Researcher: The target is a 4-phosphopantetheinyl transferase family protein from Winogradskyella sp.

Target sequence: MVANDIVDLEYSRKHKNFSRPRLITKLFSDKEQQYILNSDDVFFNCCYLWSIKESAYKLYVQSSSERFFRPDLFQINLDHTSAEVTFKSFKCLVKTEITKDFIYSEAFWKKTNHLSSTFMLSSTDYAVQSRETRNKLIDNMSLQLGVESSSLSIKKSSNGIPSMYYYDLPLNSSISLTHHGRFGAYSYSLK

Starting minibinder: MEELLEKIKKELSKSPLGKRAFDDFKEIFTEEDIKDASDEEIKNYVESYLSWVDGGKPVKIFK

Modelled complex:
Amino acid sequence: MVANDIVDLEYSRKHKNFSRPRLITKLFSDKEQQYILNSDDVFFNCCYLWSIKESAYKLYVQSSSERFFRPDLFQINLDHTSAEVTFKSFKCLVKTEITKDFIYSEAFWKKTNHLSSTFMLSSTDYAVQSRETRNKLIDNMSLQLGVESSSLSIKKSSNGIPSMYYYDLPLNSSISLTHHGRFGAYSYSLK
Amino acid sequence: MEELLEKIKKELSKSPLGKRAFDDFKEIFTEEDIKDASDEEIKNYVESYLSWVDGGKPVKIFK
């Protein structure tokens, strides 16, 4: 099982995300607040830790089907190249790719082989962006499976969790899609 | 200010998840937090909140 989140840094600065100190105290644990506030770039670290929490929450929702707003309880323990996130008995690992333009986080329960890609979107229209992100996943996954891209489609469960279908048959695979600002991403596992 | 909060309540009340999100928003952001914030800051906070609740998807409810 995999979940992901991408954050466009320029888009986030323009929309003044995390611009208020009171917001930081509401959304982050004491340890996380210290990490954020004891840095040269408070805004960047807010985006960084937020992407970790978002990816972990998204993974949690896939198994629990619970939706609620308690990012402060999804607590991050940073290591060199990865993070661990805990919430009650839930635990996951998060890997993050940082560029000058975006932060991309992937959450998973245990190391598995999964494929992922990040890319720039061609449109600013949200519905077009969502369709482009889905199409890029379908194109890559059809190539990996050796099937025509027209044979694959993405359907969402009643809980909004996406699944890949071969014609009308659900594949036993985990997929995740995300887009924000100028950027999109997908991640999936085959078995 | 109260006018903006009523718009937020109206938009969120369109779904059970949104109604629950409004109740959580009111618990997290005190009257003092809201009083000191501009209308644009409140809109950004609500849209960030909806993004979290709806699995990280950006939600734009203001024109």
């Amino acid at each position: 099982m995999v979940a992901n989140d991408i954050v466009d840094l320029e888009y986030s600065r323009k929309h003044k995300n995390f611009s208020r100190p009171r917001l930081i105290t509401k959304l982050f644990s004491d340890k996380e607040q210290q990490y954020i506030l004891n840095s040269d770039d408070v805004f960047f670290n807010c985006c960084y830790l937020w992407s970790i929490k978002e990816s972990a929450y998204k993974l949690y929702v896939q198994s629990s089907s619970e939706r609620f707003f308690r990012p402060d309880l999804f607590q991050i323990n940073l290591d060199h190249t990865s993070a661990e996130v805990t919430f009650k008995s839930f635990k996951c690992l998060v890997k993050t790719e940082i560029t000058k333009d975006f932060i991309y986080s992937e959450a998973f329960w245990k190391k598995t082989n999964h494929l992922s890609s990040t890319f720039m979107l061609s449109s600013t229209d949200y519905a077009v962006q969502s369709r482009e992100t889905r199409n890029k996943l379908i194109d890559n996954m059809s190539l990996q499976l050796g099937v025509e891209s027209s044979s694959l489609s993405i359907k969402k469960s009643s809980n909004g969790i996406p699944s890949m279908y071969y014609y009308d048959l659900p594949l036993n695979s985990s997929i995740s899609l995300t887009h924000h600002g100028r950027f999109g991403a997908y991640s999936y596992s085959l078995k | 200010m109260e006018e903006l909060l009523e718009k937020i309540k109206k938009e969120l009340s369109k779904s059970p998840l949104g109604k629950r999100a409004f109740d959580d928003f009111k618990e997290i952001f005190t009257e003092e937090d809201i009083k000191d914030a501009s209308d644009e800051e409140i809109k950004n906070y609500v849209e960030s909140y909806l993004s979290w609740v709806d699995g990280g998807k950006p939600v734009k409810i203001f024109k």

Modeller: All structures and outcomes discussed here are computed predictions, plausible but unverified by experiment.

Researcher: How do Ile28Asp, Glu41His and Trp52Tyr in the binder affect the favourability of binding?

Modeller: It is predicted to go down. Neither this mutant nor the starting design can be placed reliably on the target, so contacts cannot explain why. The starting design remains the parent.

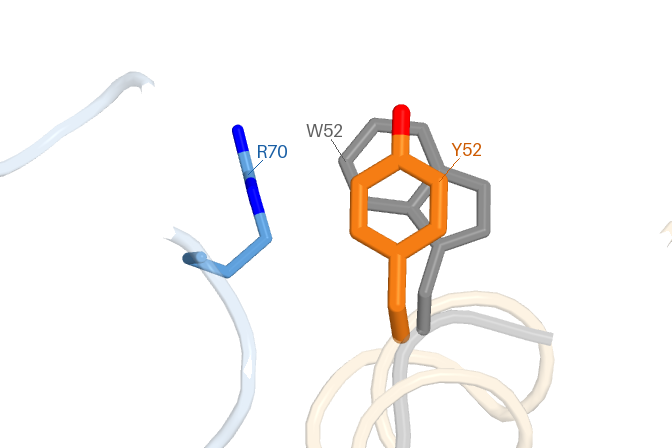
Trp52Tyr near target Arg70, with the old binder laid onto the new pose, the old side chain gray, the new one orange and target residues blue. Throughout, dashed lines are the polar contacts of just the one model drawn; some don't hold up in repeat predictions, and the text doesn't count them.

Researcher: Is the mutant with Asp33Trp, Ser51Lys and Trp52Ile an improvement or a regression?

Modeller: A predicted regression, again without a trustworthy pose. Both mutants so far remove binder Trp52, which hints that its large ring is useful, though neither isolates it.

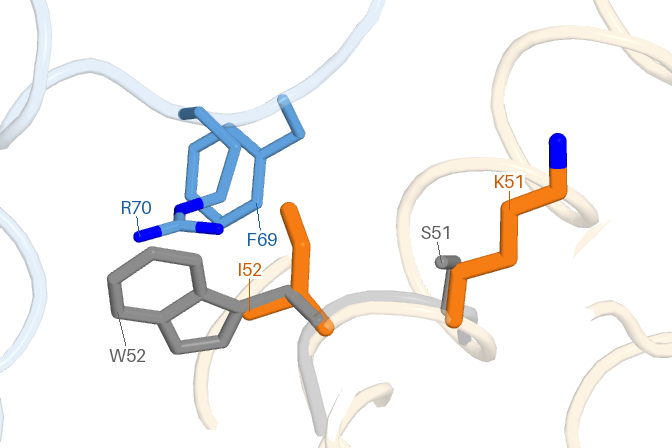
Trp52Ile and Ser51Lys near target Phe69 and Arg70, with the old binder laid onto the new pose.

Researcher: Compared with the parent, do Asn44Gln and Tyr45Phe improve binding?

Modeller: No, predicted binding is on a par. These conservative changes in the binder's fourth helix lengthen an amide side chain and remove a hydroxyl. The pose is still uncertain, and neither is kept.

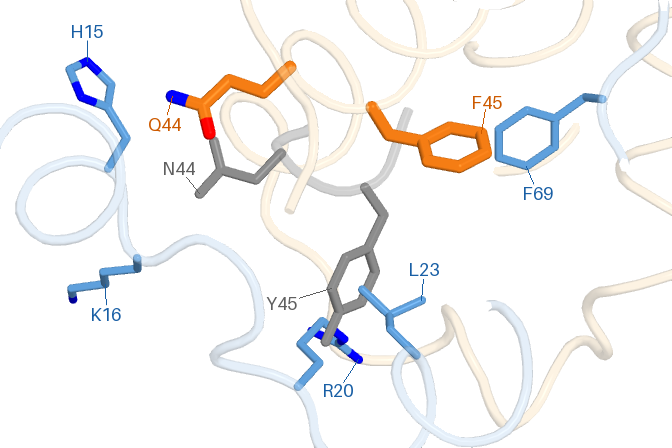
Asn44Gln and Tyr45Phe with target Lys16, Arg20, Leu23 and Phe69.

Researcher: What do Ala21Met and Asp54Glu do to binding strength?

Modeller: It is expected to rise, and this mutant becomes the parent. A credible pose emerges, with Met21 in the binder's second helix resting against target Arg67 and Phe68. Binder Glu54, in a loop, has no consistent partner. Methionine's longer nonpolar reach is the likelier contributor, but the two effects are not separated.

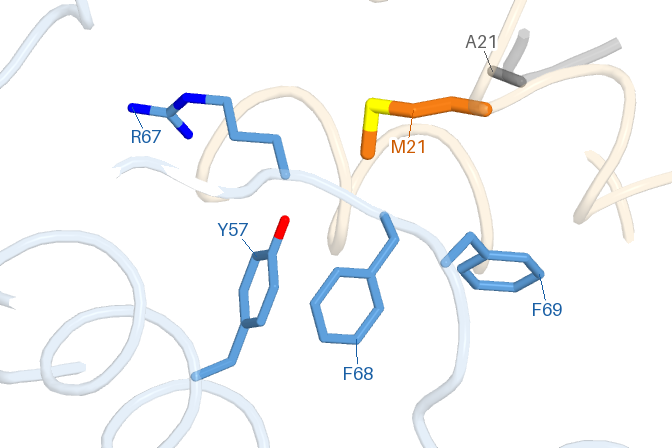
Ala21Met with target Tyr57, Arg67, Phe68 and Phe69.

Researcher: Is Asn44Asp with Gly55Pro a step forward or back?

Modeller: A predicted step forward, and both are kept. Binder Asn44 hydrogen-bonds to the backbone of target Lys16, whereas Asp44 lies against target Lys16 and Arg20, forming a salt bridge with the arginine. An acid plausibly suits this positive patch. In the binder's loop, Pro55 grazes target Glu54, where glycine has no steady contact.

Target Arg22 also exchanges its bonds to binder Asp36 and Glu41 for a salt bridge with Asp33, while binder Phe25 and Phe29 gain packing against target Phe69 and Leu27, respectively.

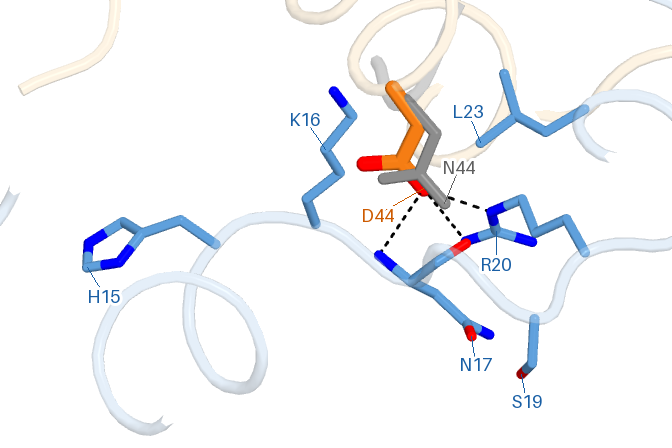
Asn44Asp with target Lys16, Asn17 and Arg20.

Researcher: Does the mutant with Phe29Leu and Lys63Val bind better than the parent?

Modeller: No, predicted binding declines sharply, and the pose becomes unreliable. In the parent, loop residue Phe29 nestles among target Leu23, Lys26, Leu27 and Phe69, while binder Lys63 makes no lasting contact. The smaller leucine may fail to fill that largely hydrophobic site.

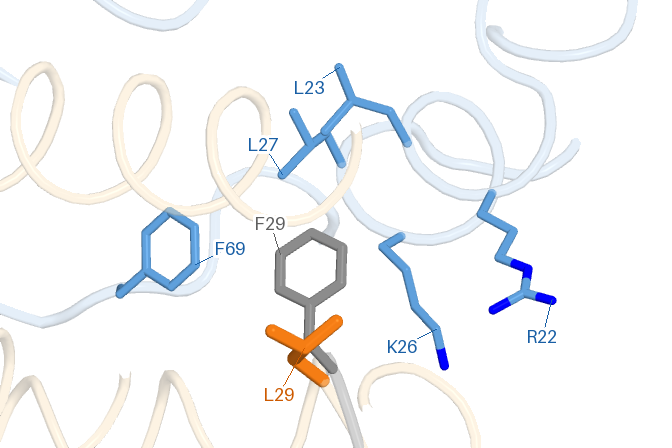
Phe29Leu with target Leu23, Lys26, Leu27 and Phe69.

Researcher: How does binding respond to Glu27Asn and Phe29Met?

Modeller: It is computed to weaken. Binder Met29 holds none of the phenylalanine's contacts, and Asn27 loses the glutamate's faint touch on target Arg70. Binder Glu41 also switches its salt bridge from target Arg20 to Arg22. Together with the leucine mutant, this suggests that position 29 needs the ring's shape as well as its hydrophobicity.

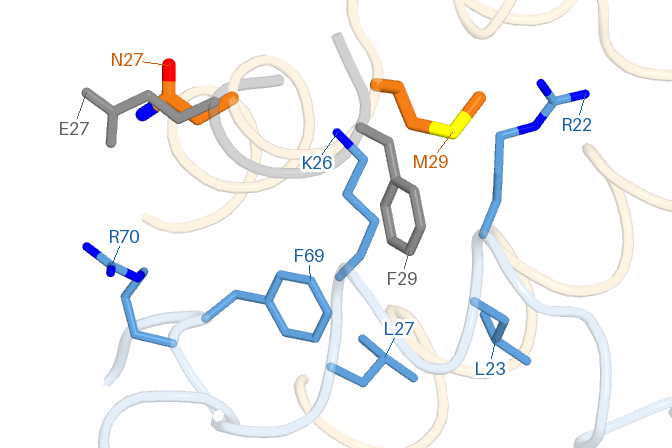
Phe29Met and Glu27Asn with target Leu23, Lys26, Leu27, Phe69 and Arg70.

Researcher: Are Arg20Asp and Ser48Tyr an improvement or a regression?

Modeller: A modelled regression. Binder Arg20 forms a salt bridge with target Glu66, which aspartate cannot replace. In the fourth helix, Ser48 only brushes the target, whereas Tyr48 hydrogen-bonds to target Asn17 and presses against Phe18, Leu23, Leu27 and Trp50. However, binder Asp24 and Phe25 lose their hold on target Phe69. Either the charge reversal or tyrosine's bulk could be responsible.

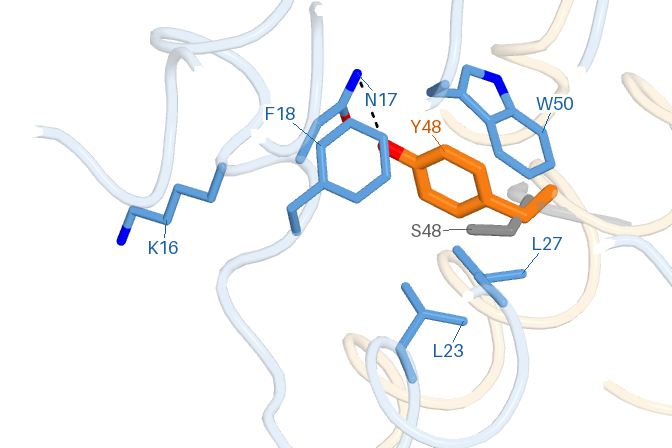
Ser48Tyr with target Asn17, Phe18, Leu23, Leu27 and Trp50.

Researcher: Do Glu40Met, Glu41Arg and Gly56Pro improve on the parent?

Modeller: No, expected binding falls steeply, with no dependable pose. In the parent, Glu40 skims target Arg20 and Glu41 forms a salt bridge with it. Removing both acids and adding an arginine could turn attraction into repulsion. Binder Gly56 has no stable contact, but proline could also distort its loop.

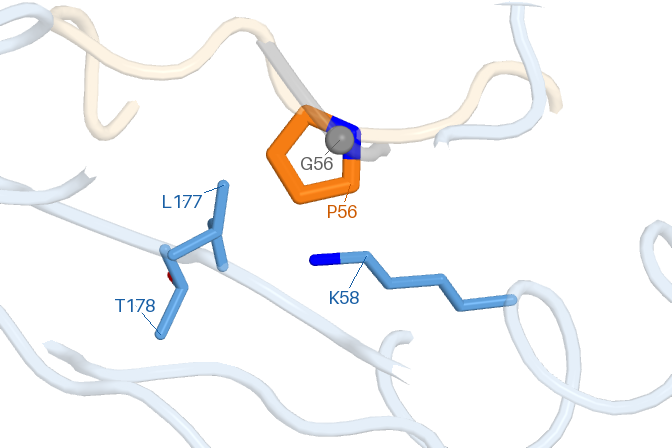
Gly56Pro near target Lys58, Leu177 and Thr178, with the mutant laid onto the parent's pose.

Researcher: How is affinity affected by Arg20Lys and Lys60Glu?

Modeller: It is predicted to be about the same, so the parent stays. Binder position 20 trades its salt bridge with target Glu66 for a glancing contact with Arg67, and position 60 has no steady partner either way. Binder Glu41 also loses its bridge to target Arg20, so neither bridge seems essential here.

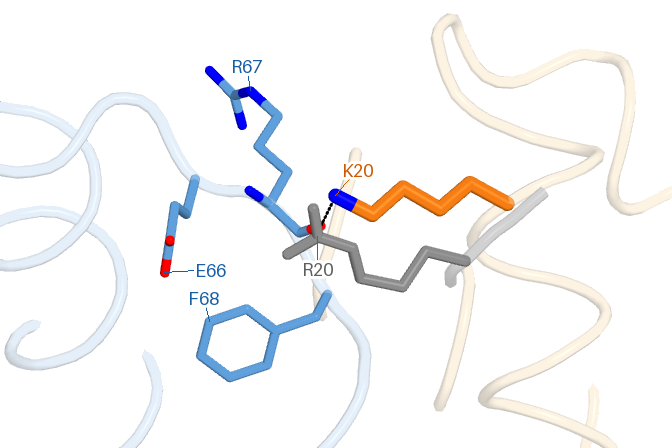
Arg20Lys with target Glu66, Arg67 and Phe68.

Researcher: Is the combination of Ser48Val, Gly56Tyr and Phe62Leu a gain or a loss?

Modeller: A predicted gain, and all three enter the parent. Binder Val48 turns serine's light touches into packing against target Lys16, Leu23, Leu27, Trp50 and Phe69, and adds Phe18. A compact nonpolar side chain seems to suit this hydrophobic patch.

Binder Tyr56 reaches a surface that glycine leaves unused, lying against target Lys58, Val61, Gly160, Ile161 and Pro162. It hydrogen-bonds to target Gln62 and the Lys58 backbone, and through its own backbone to Lys156. Binder position 62 remains disengaged, and Met21 loses its packing. Positions 48 and 56 probably explain the gain, in unknown shares.

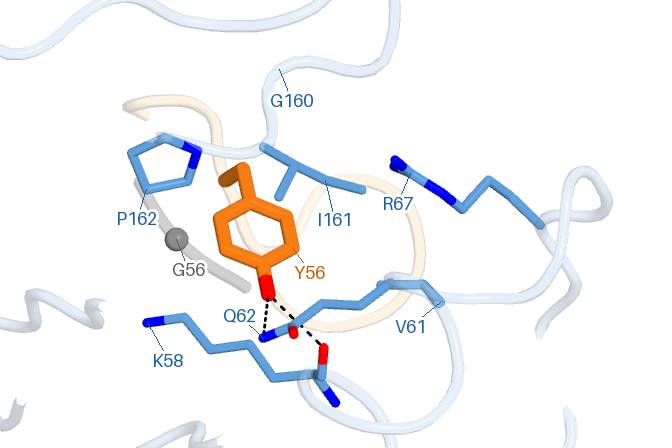
Gly56Tyr with target Lys58, Val61, Gln62, Gly160, Ile161 and Pro162.

Researcher: Is binding stronger with Asp33Leu and Glu41Lys?

Modeller: No, it is predicted to be far weaker. Asp33, in the binder's third helix, forms salt bridges with target Arg22 and Lys26, and binder Glu41 forms one with target Arg20. The replacements still touch those residues but cannot pair with their charges. The likely cost is lost charge complementarity, compounded by placing lysine beside arginine.

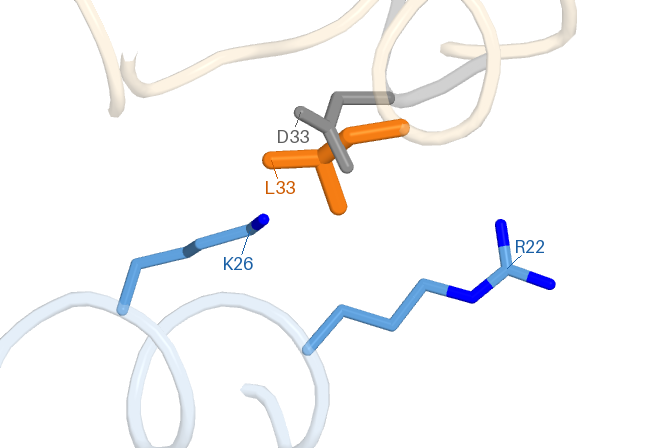
Asp33Leu with target Arg22 and Lys26.

Researcher: What happens to the favourability of binding with Tyr49His and Tyr56Phe?

Modeller: It is computed to be essentially unchanged, and neither is kept. Binder His49 rests on target Phe69 as tyrosine does. Phe56 gives up tyrosine's hydrogen bonds and packing site and settles against target Arg67. New contacts from binder Leu17, Arg20 and Met21 may compensate, so the Tyr56 network does not look indispensable.

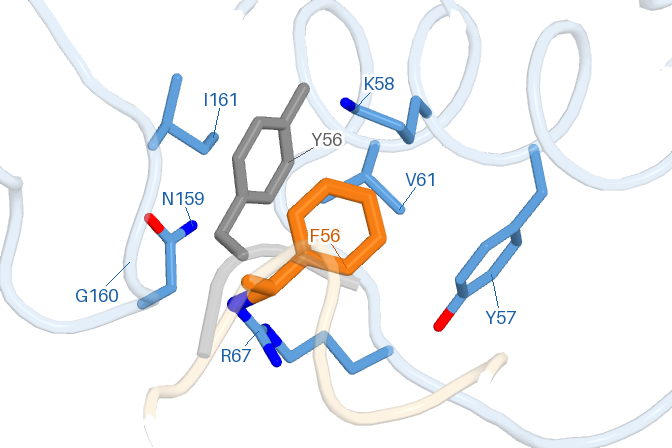
Tyr56Phe with target Lys58, Val61, Arg67, Gly160 and Ile161.

Researcher: Is Glu54Asp alone an improvement or a regression?

Modeller: Neither; modelled binding is on a par, and the parent keeps glutamate. Binder Glu54 only grazes target Arg67, while Asp54 forms a salt bridge with it. Binder Asp44 meanwhile loses contacts with target Lys16 and Asn17, which may offset any benefit.

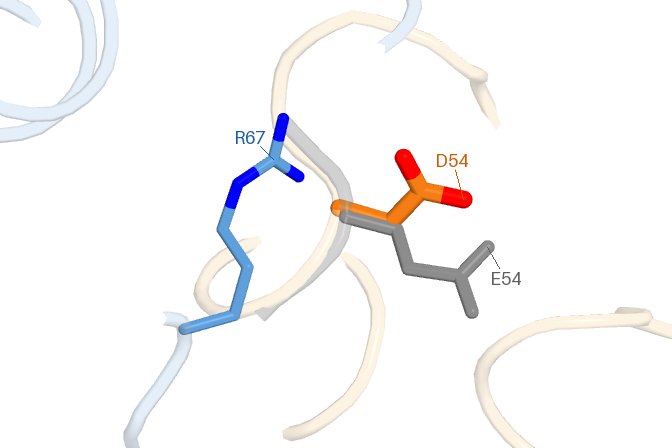
Glu54Asp with target Arg67.

Researcher: Does the mutant with Tyr45Trp and Glu47Asp bind better?

Modeller: No, predicted binding declines. Both sit in the binder's fourth helix. Trp45 meets the same target residues as tyrosine, Arg22 and Leu23, while the shorter Asp47 exchanges packing against target Lys16 for marginal contact with His15 and Lys16. Binder Asp33, Glu41 and Asp44 also lose interactions nearby, suggesting a poorer fit to the basic patch despite new contacts from the second helix.

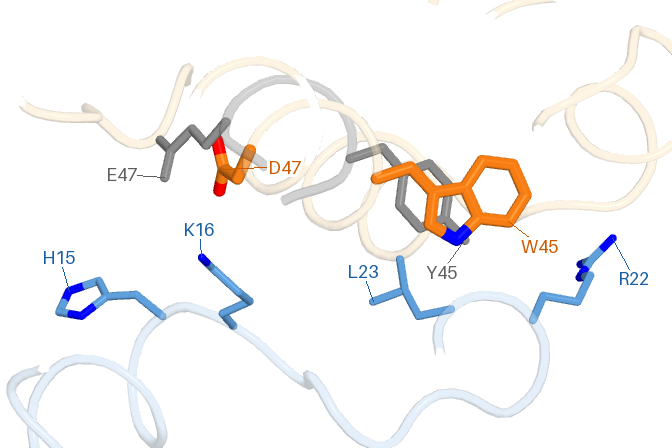
Tyr45Trp and Glu47Asp with target His15, Lys16, Arg22 and Leu23.

Researcher: How does Tyr49Phe affect affinity?

Modeller: It is predicted to go up, and this mutant becomes the parent. Either ring lies against target Phe69, so removing the hydroxyl may suit a nonpolar setting, though polar histidine is tolerated alongside Tyr56Phe. The benefit could also be indirect: binder Leu17 and Met21 gain packing against target Arg67, and binder Phe29 against target Phe69, while binder Asp44 loses contacts. The mutation earns the credit, but its mechanism is uncertain.

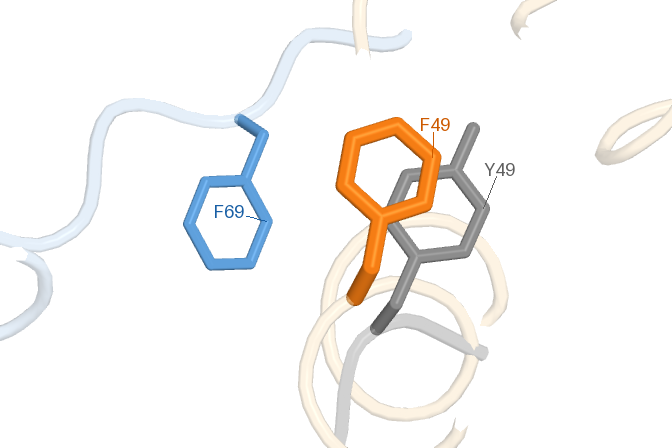
Tyr49Phe with target Phe69.

Researcher: Are Glu47Asn and Tyr56Gly a step forward or back?

Modeller: A large predicted step back. Binder Asn47 still lies against target Lys16 and adds a hydrogen bond to the His15 backbone. Gly56, however, reduces tyrosine's broad contact to a faint touch on target Lys58, and binder Val48 and Val53 come away from target Phe69. Since phenylalanine is tolerated at 56, losing the ring is the likeliest cause, though it is not isolated.

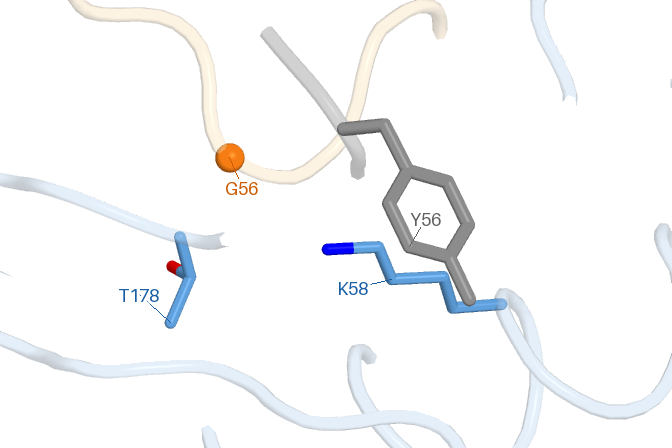
Tyr56Gly near target Lys58 and Thr178, with the old binder laid onto the new pose.

Researcher: Which design comes out best overall?

Modeller: The current parent, carrying Ala21Met, Asn44Asp, Ser48Val, Tyr49Phe, Asp54Glu, Gly55Pro, Gly56Tyr and Phe62Leu. It is predicted to bind far better than the starting design, with a confidently modelled interface.

Final sequence: MEELLEKIKKELSKSPLGKRMFDDFKEIFTEEDIKDASDEEIKDYVEVFLSWVEPYKPVKILK

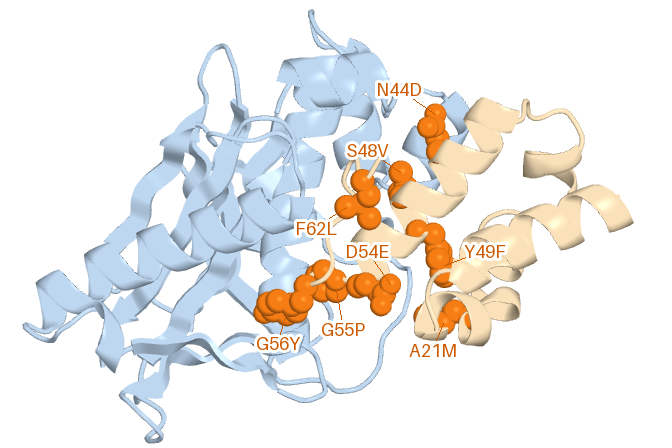
The final complex, with the target pale blue, the binder pale orange and side chains that differ from the start as orange spheres.

Researcher: What does this target want from a binder?

Modeller: The predictions favour a hydrophobic centre over target Leu23, Leu27, Trp50 and Phe69, supplied by phenylalanines at binder positions 29 and 49 and a compact valine at 48. Binder Trp52 extends it, spanning target Trp50, Tyr57, Phe69, Pro71 and Phe74 and hydrogen-bonding to the Phe68 backbone. An aromatic ring is also favoured at binder position 56, where tyrosine covers the surface around target Lys58 and Val61. Binder Leu17 and Met21 add nonpolar contact with target Arg67.

Beside that centre, the predictions favour acids facing the target's basic residues: binder Asp33 for target Arg22 and Lys26, and binder Glu41 and Asp44 for target Arg20.

They argue against stripping or reversing those charges, replacing binder Phe29 or Trp52, returning position 56 to glycine, or adding bulk at 45 and 48. These warnings come from combined mutations, so the blame on any one position remains an inference.